User: The target is a bacterial WYL domain-containing protein, and the site mixes aromatic and charged side chains with exposed loop backbone. How can a nanobody cover the greasy parts while satisfying the polar groups beside them?

Target: MYRNKFIQAIHDLRKVKLSFFSKEDGRVVERTCAPMDFGPSRRAKNKADRYHLWDYDSDTKQHVLSLLPGQVQNIEVLESSFKPSEFVTWATDWVVPRNWGTYS

Starting nanobody: QLQLVESGGGLVQPGGSLRLSCEASGFTFSLYIMGWYRQAPGKQRELVAFIRTDGSTNYADSVKGRFTISRDNAKNTVYLQMNSLRPEDTAIYYCAANDSGYYNPPIYWGKGTPVTVSS

Model: It needs to match both shape and chemistry, since burying a polar group without a partner costs energy. All structures and outcomes here are computed predictions, untested by experiment. Each variant mutates the baseline, meaning the best nanobody so far. Numbering runs sequentially along each chain, without an antibody scheme.

User: Binder Tyr102, in CDR3, rests against target Arg43. How does p.Tyr102Gly stack up against the starting design on binding?

Model: It is predicted to come out ahead, and becomes the baseline. Gly102 gives up that contact, and its backbone hydrogen-bonds to target Trp90. Glycine's small size and flexibility may let the loop settle closer.

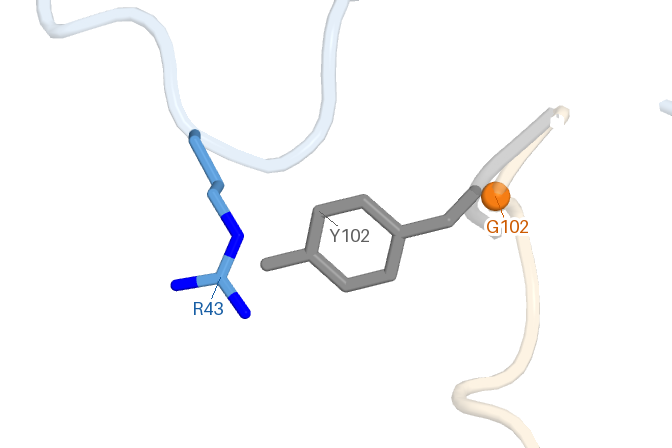
The p.Tyr102Gly site, with the old residue in gray, the new one in orange and target Arg43 in blue. The close-ups each come from a single predicted structure, whose polar contacts are dashed; the text counts only contacts that most of the models share.

User: Binder Asn98 hydrogen-bonds to the target's Ala91 backbone. Binder Tyr103 lies against target Met36, Asp37, His52, Trp90 and Trp94, and hydrogen-bonds to Asp37. What happens with p.Asn98Tyr + p.Tyr103Arg?

Model: Predicted binding decreases sharply. Tyr98 touches target Trp90 and Ala91. Arg103 makes a salt bridge with target Asp37 and hydrogen bonds to His52 and the Pro40 backbone, but leaves both tryptophans. The polar gains may not repay the lost aromatic packing, though neither mutation is isolated.

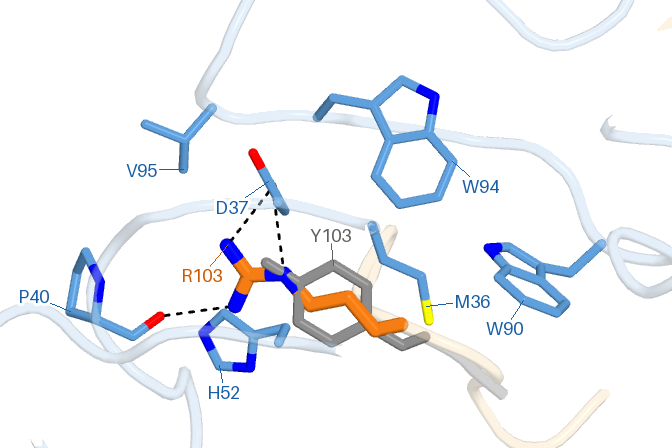
The p.Tyr103Arg site among target Met36, Asp37, Pro40, His52, Trp90 and Trp94.

User: Binder Gly101 only grazes target Asp93. Does p.Gly101Ser strengthen the nanobody's hold?

Model: No, modelled binding gets weaker, even though Ser101 gains a hydrogen bond to target Arg43. The contacts don't explain the loss; perhaps this part of CDR3 needs a backbone shape that glycine adopts more easily.

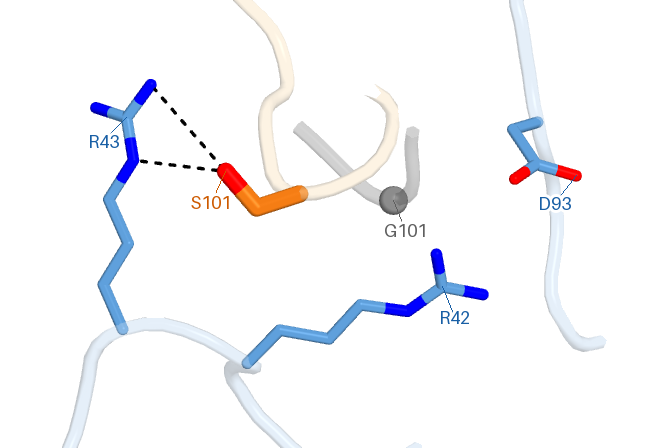
The p.Gly101Ser site beside target Arg42, Arg43 and Asp93.

User: Binder Ile33, in CDR1, sits against target Ala91 and Asp93, and binder Gly101 skims that same aspartate. Might p.Ile33Glu + p.Gly101Glu bind more poorly?

Model: Yes, much poorer binding is expected, and no reliable bound arrangement emerges. Two added negative charges near target Asp93 could be repelled, but their separate effects are unknown.

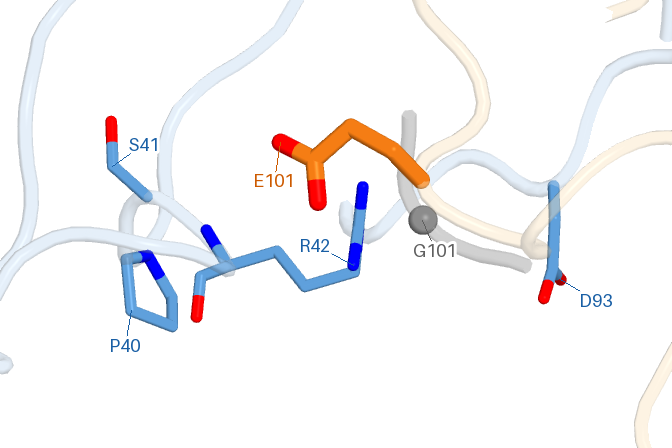
The p.Gly101Glu site, overlaid on the earlier design's pose, near target Pro40, Ser41, Arg42 and Asp93.

User: Binder Ser56, in CDR2, has no consistent contact with the target. Is p.Ser56Arg better, worse or the same for binding?

Model: Worse, by prediction. Arg56 forms a salt bridge with target Asp93, while the backbone of binder Tyr59 loses its hydrogen bond to target Thr102. Reaching for the charge may shift CDR2 at a greater cost than the bridge repays.

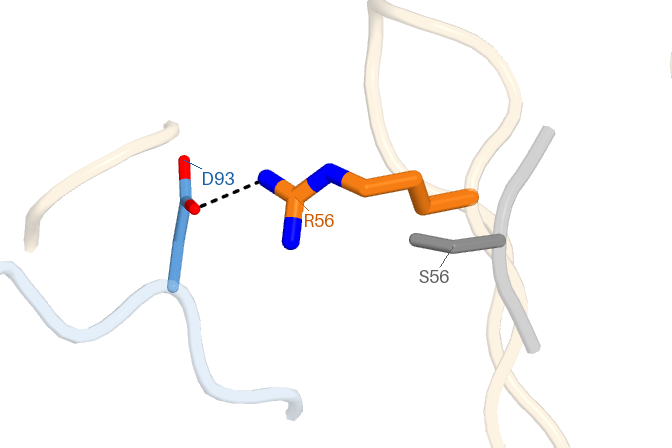
The p.Ser56Arg site with target Asp93.

User: Binder Tyr103 still spans target Met36, Asp37, His52, Trp90 and Trp94. How does p.Tyr103Asn compare with the baseline?

Model: It falls far behind in predicted binding, and the nanobody cannot be placed with confidence. Asparagine can hydrogen-bond, but is probably too short and polar to replace a ring on this largely hydrophobic patch.

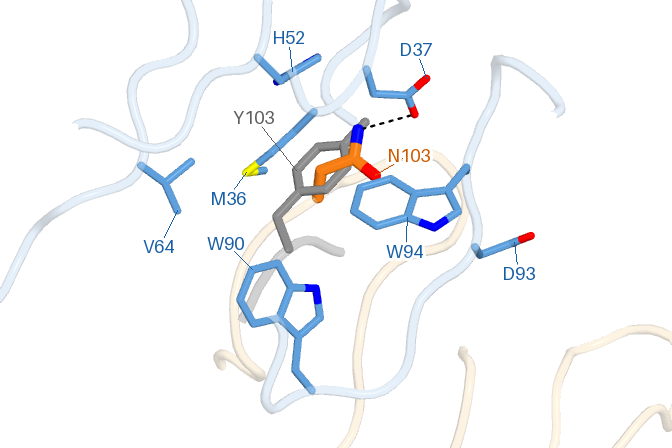
The p.Tyr103Asn site among target Met36, Asp37, His52, Trp90 and Trp94.

User: Binder Ser100 lightly brushes target Arg42 and Asp93. What happens to binding with p.Ser100Leu?

Model: It is predicted to decrease. The Leu100 backbone hydrogen-bonds to target Arg42, but binder Ile33 and Asn98 both lose their contacts with target Ala91. The bulkier residue may nudge its surroundings out of position.

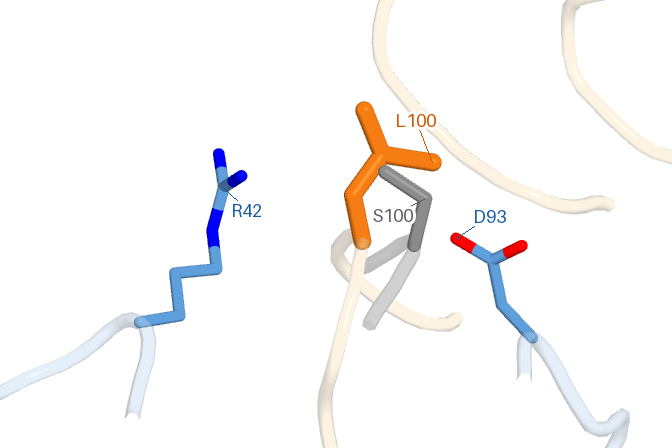
The p.Ser100Leu site beside target Arg42 and Asp93.

User: Binder Asn58, in CDR2, hydrogen-bonds to the backbone of target Thr102 and Ser104, while binder Pro106, in CDR3, leans on target Trp90. Does p.Asn58Phe + p.Pro106Glu strengthen the hold?

Model: Yes, computed binding strengthens, and both join p.Tyr102Gly in the baseline. Phe58 rests on target Thr102, and Glu106 has no lasting target contact. Binder Tyr103 gains target Val64, and binder Asn104 gains target Trp54 and Trp90, although binder Tyr37, Leu47 and Phe50 each lose a contact. CDR3 may be seated better, but this pair alone cannot show which mutation helps.

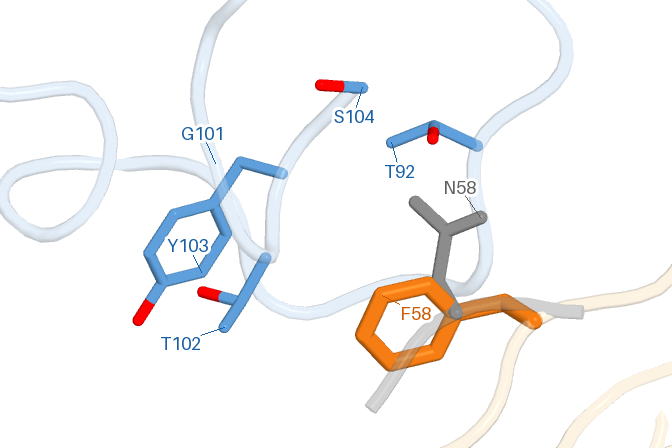
The p.Asn58Phe site near target Thr92, Thr102, Tyr103 and Ser104.

User: Binder Gly102 now just grazes target Trp90, and binder Asn104 lies against target Trp54 and Trp90. Might p.Gly102Tyr + p.Asn104Ile bind more poorly?

Model: Yes, far poorer binding is expected. Tyr102 returns to target Arg43. Ile104 keeps both tryptophans and adds target Val64, which binder Tyr103 loses. Restoring tyrosine plausibly undoes the earlier gain, and isoleucine may crowd its neighbor, but the blame cannot be divided.

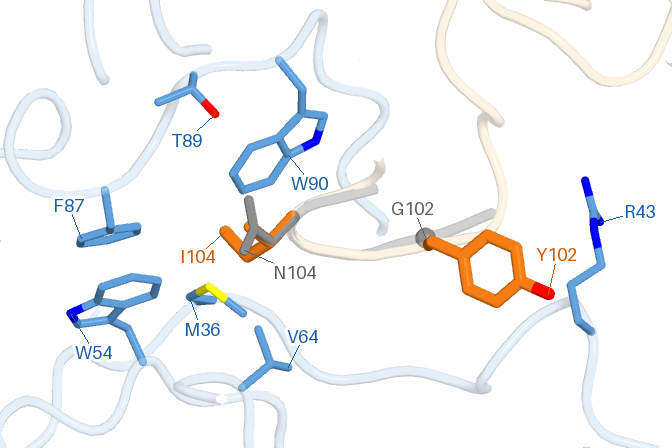
The p.Gly102Tyr + p.Asn104Ile sites with target Arg43, Trp54, Val64 and Trp90.

User: Binder Phe58 rests on target Thr102. Is the reversion p.Phe58Asn better, worse or the same?

Model: Better in predicted binding, so it becomes the baseline. Asn58 recovers its hydrogen bonds to the backbone of target Thr102 and Ser104, which a phenyl ring cannot make. In the binder's framework, Tyr37 bonds to the target's Thr89 backbone, and Leu47 meets target Thr102 and Tyr103. Only p.Pro106Glu remains from the earlier pair, so that gain traces to position 106, perhaps because removing proline frees the loop.

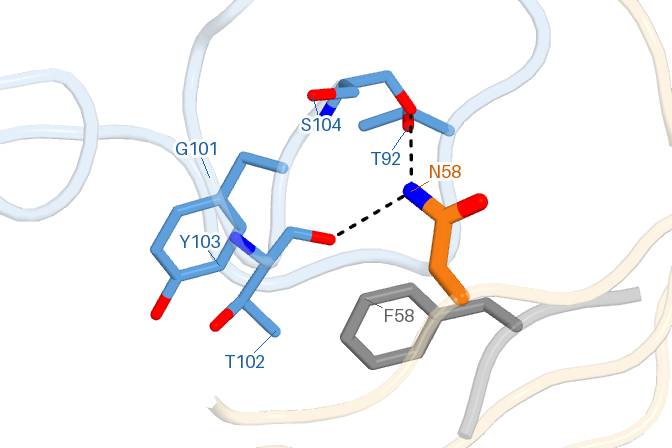
The p.Phe58Asn site near target Thr92, Thr102, Tyr103 and Ser104.

User: Binder Asn104 contacts target Trp54 and Trp90. How does p.Asn104Pro stack up against the baseline?

Model: Behind it, in modelled binding. Pro104 keeps target Trp90 but loses Trp54. Hydrogen bonds appear elsewhere, while binder Ile33 slips off target Ala91 and binder Leu47 off target Thr102. Proline's constrained backbone may distort the fit.

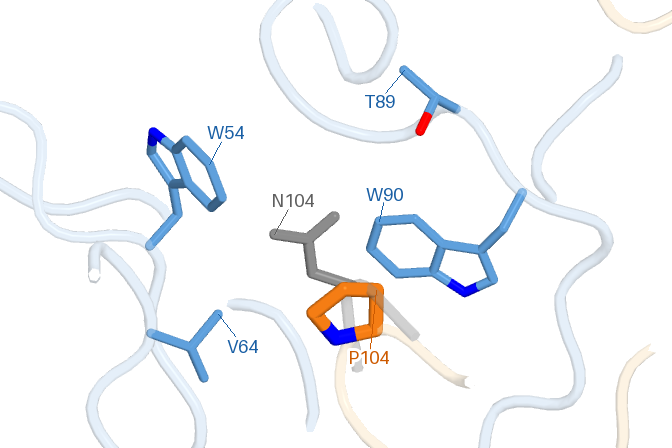
The p.Asn104Pro site among target Trp54, Val64, Thr89 and Trp90.

User: Binder Asp99, in CDR3, forms a salt bridge with target Arg43. What happens with p.Asp99Asn?

Model: Predicted binding stays about where it is, and the baseline keeps Asp99. The neutral Asn99 lies against target Arg42 instead. The bridge may contribute little once the cost of shedding water is paid, or the new contact may compensate.

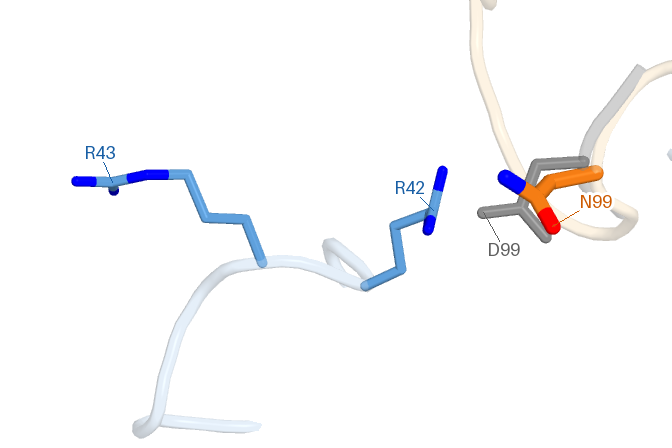
The p.Asp99Asn site beside target Arg42 and Arg43.

User: Binder Arg52, in CDR2, hydrogen-bonds to the backbone of target Thr92 and Ser104 and touches Asp93. Binder Ile107, in CDR3, covers target Thr89 and Trp90. Does p.Arg52Phe + p.Ile107Asn strengthen binding?

Model: No, it is predicted to get much weaker, with no trustworthy placement on the target. Phenylalanine cannot donate arginine's hydrogen bonds, and asparagine offers less nonpolar surface than isoleucine. Either loss, or both, could be responsible.

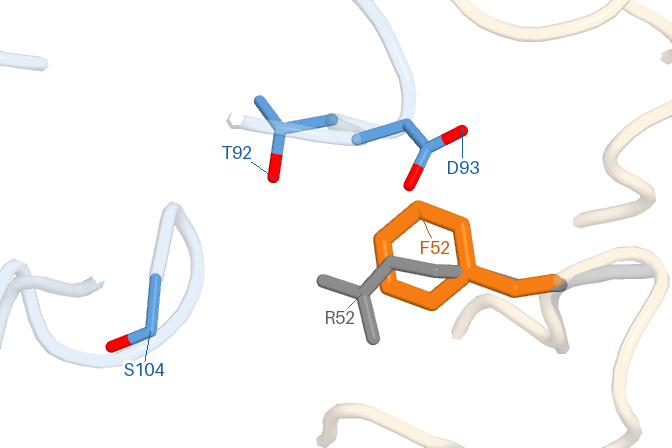
The p.Arg52Phe site, overlaid on the earlier design's pose, with target Thr92, Asp93 and Ser104.

User: In the current baseline, binder Tyr103 touches target Met36, His52, Val64 and Trp94 and hydrogen-bonds to Asp37. Might p.Tyr103Asn bind more poorly in this setting?

Model: Yes, far poorer binding is again expected. Asn103 reaches only target Met36 and His52. Binder Gly101 also loses its backbone hydrogen bond to target Asp93, and binder Asn104 loses target Trp54, suggesting that the tyrosine steadies the surrounding loop.

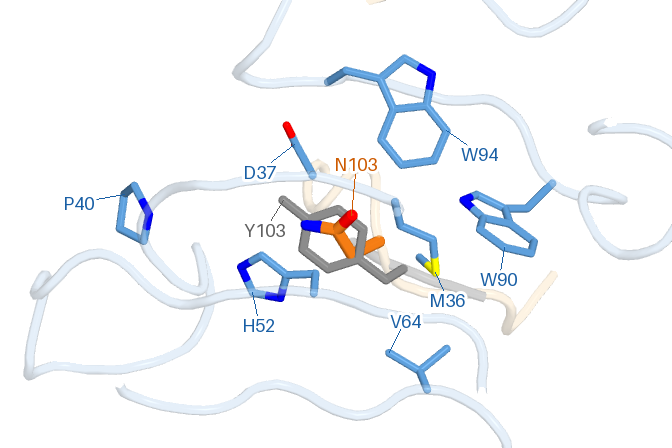
The p.Tyr103Asn site with target Met36, Asp37, His52, Val64 and Trp94.

User: Binder Phe50, in CDR2, lies over target Ala91 and Thr92. Is p.Phe50Trp better, worse or the same?

Model: Worse, in computed binding. Trp50 keeps target Ala91 but trades Thr92 for Thr102, which binder Leu47 then stops touching. The larger ring appears to displace a neighbor's contact.

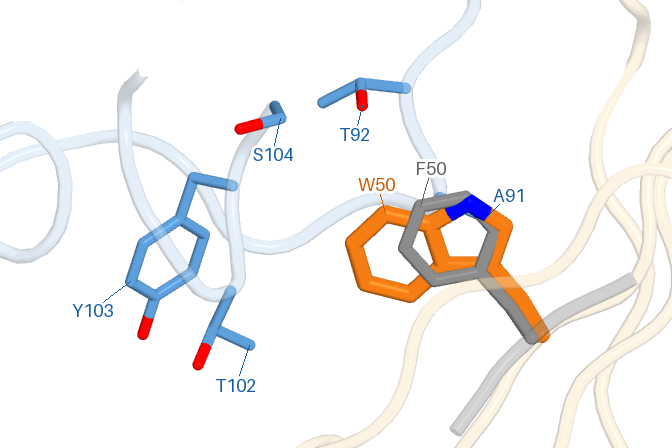
The p.Phe50Trp site near target Ala91, Thr92 and Thr102.

User: The backbone of binder Gly101 hydrogen-bonds to target Asp93, and binder Gly102 skims target Trp90. How does p.Gly101Asn + p.Gly102Phe compare with the baseline?

Model: It is predicted to fall behind. Asn101 now rests on target Arg42 and Phe102 on target Arg43. Neither mutation is isolated, but the result fits the idea that this stretch sits best without side chains.

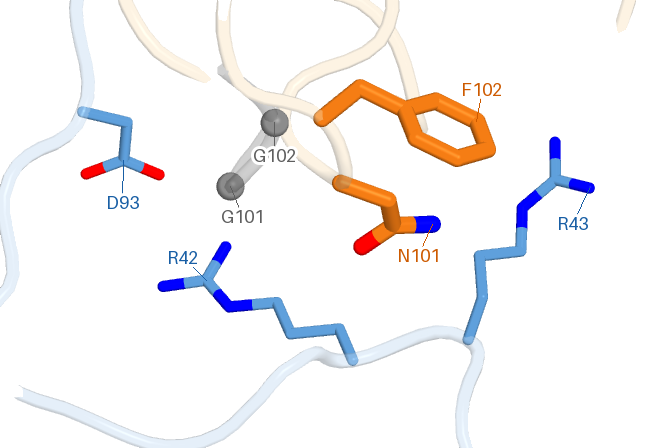
The p.Gly101Asn + p.Gly102Phe sites beside target Arg42, Arg43 and Asp93.

User: Binder Tyr103 bonds to target Asp37 amid Met36, His52, Val64 and Trp94. What happens with p.Tyr103Pro?

Model: Predicted binding decreases. Pro103 touches target Met36, His52, Val64 and Trp90 but loses Asp37 and Trp94, and binder Gly101 switches its backbone bond from target Asp93 to Arg42. The drop is less severe than with asparagine, possibly because proline preserves more nonpolar packing.

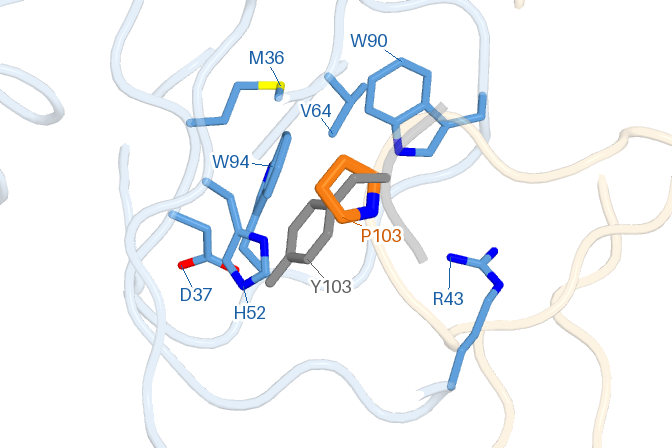
The p.Tyr103Pro site among target Met36, Asp37, His52, Val64, Trp90 and Trp94.

User: Which design is best overall?

Model: The one carrying p.Tyr102Gly + p.Pro106Glu. It is predicted to bind far better than the start, with a confidently modelled interface.

Final nanobody: QLQLVESGGGLVQPGGSLRLSCEASGFTFSLYIMGWYRQAPGKQRELVAFIRTDGSTNYADSVKGRFTISRDNAKNTVYLQMNSLRPEDTAIYYCAANDSGGYNPEIYWGKGTPVTVSS

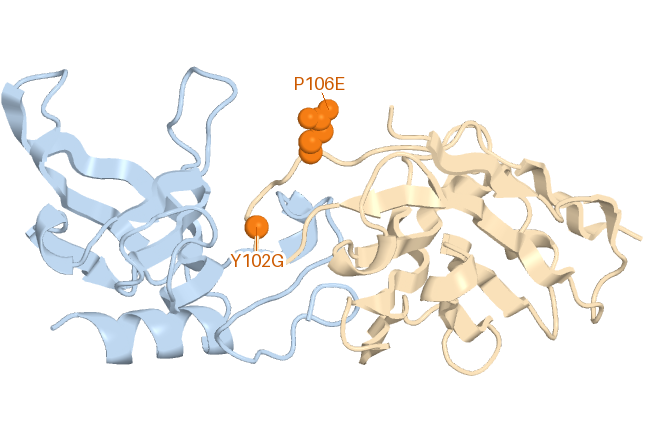
The whole final complex, with the target in pale blue, the binder in pale orange and the side chains that differ from the start as orange spheres.

User: What does this target want from a binder?

Model: The predictions favor an aromatic anchor with a polar tip at binder position 103, where tyrosine covers target Met36, His52, Val64 and Trp94 while bonding to Asp37. Beside it, binder Asn104, Pro105 and Ile107 gather around target Trp90. The binder's loop does best with glycines at 101 and 102 and with glutamate in place of proline at 106, probably for reasons of shape.

They also favor hydrogen-bond donors facing the target's loop backbone, most clearly binder Asn58, with Arg52, Tyr37 and Asn98 making similar bonds. Binder Ile33, Leu47 and Phe50 supply nonpolar packing, and phenylalanine suits position 50 better than tryptophan.

They disfavor replacing the anchor, adding bulk at binder positions 100 to 102, proline at 104, and paired acidic residues near target Asp93. A new salt bridge is no guarantee of better predicted binding, especially when it comes at the expense of existing packing or backbone hydrogen bonds.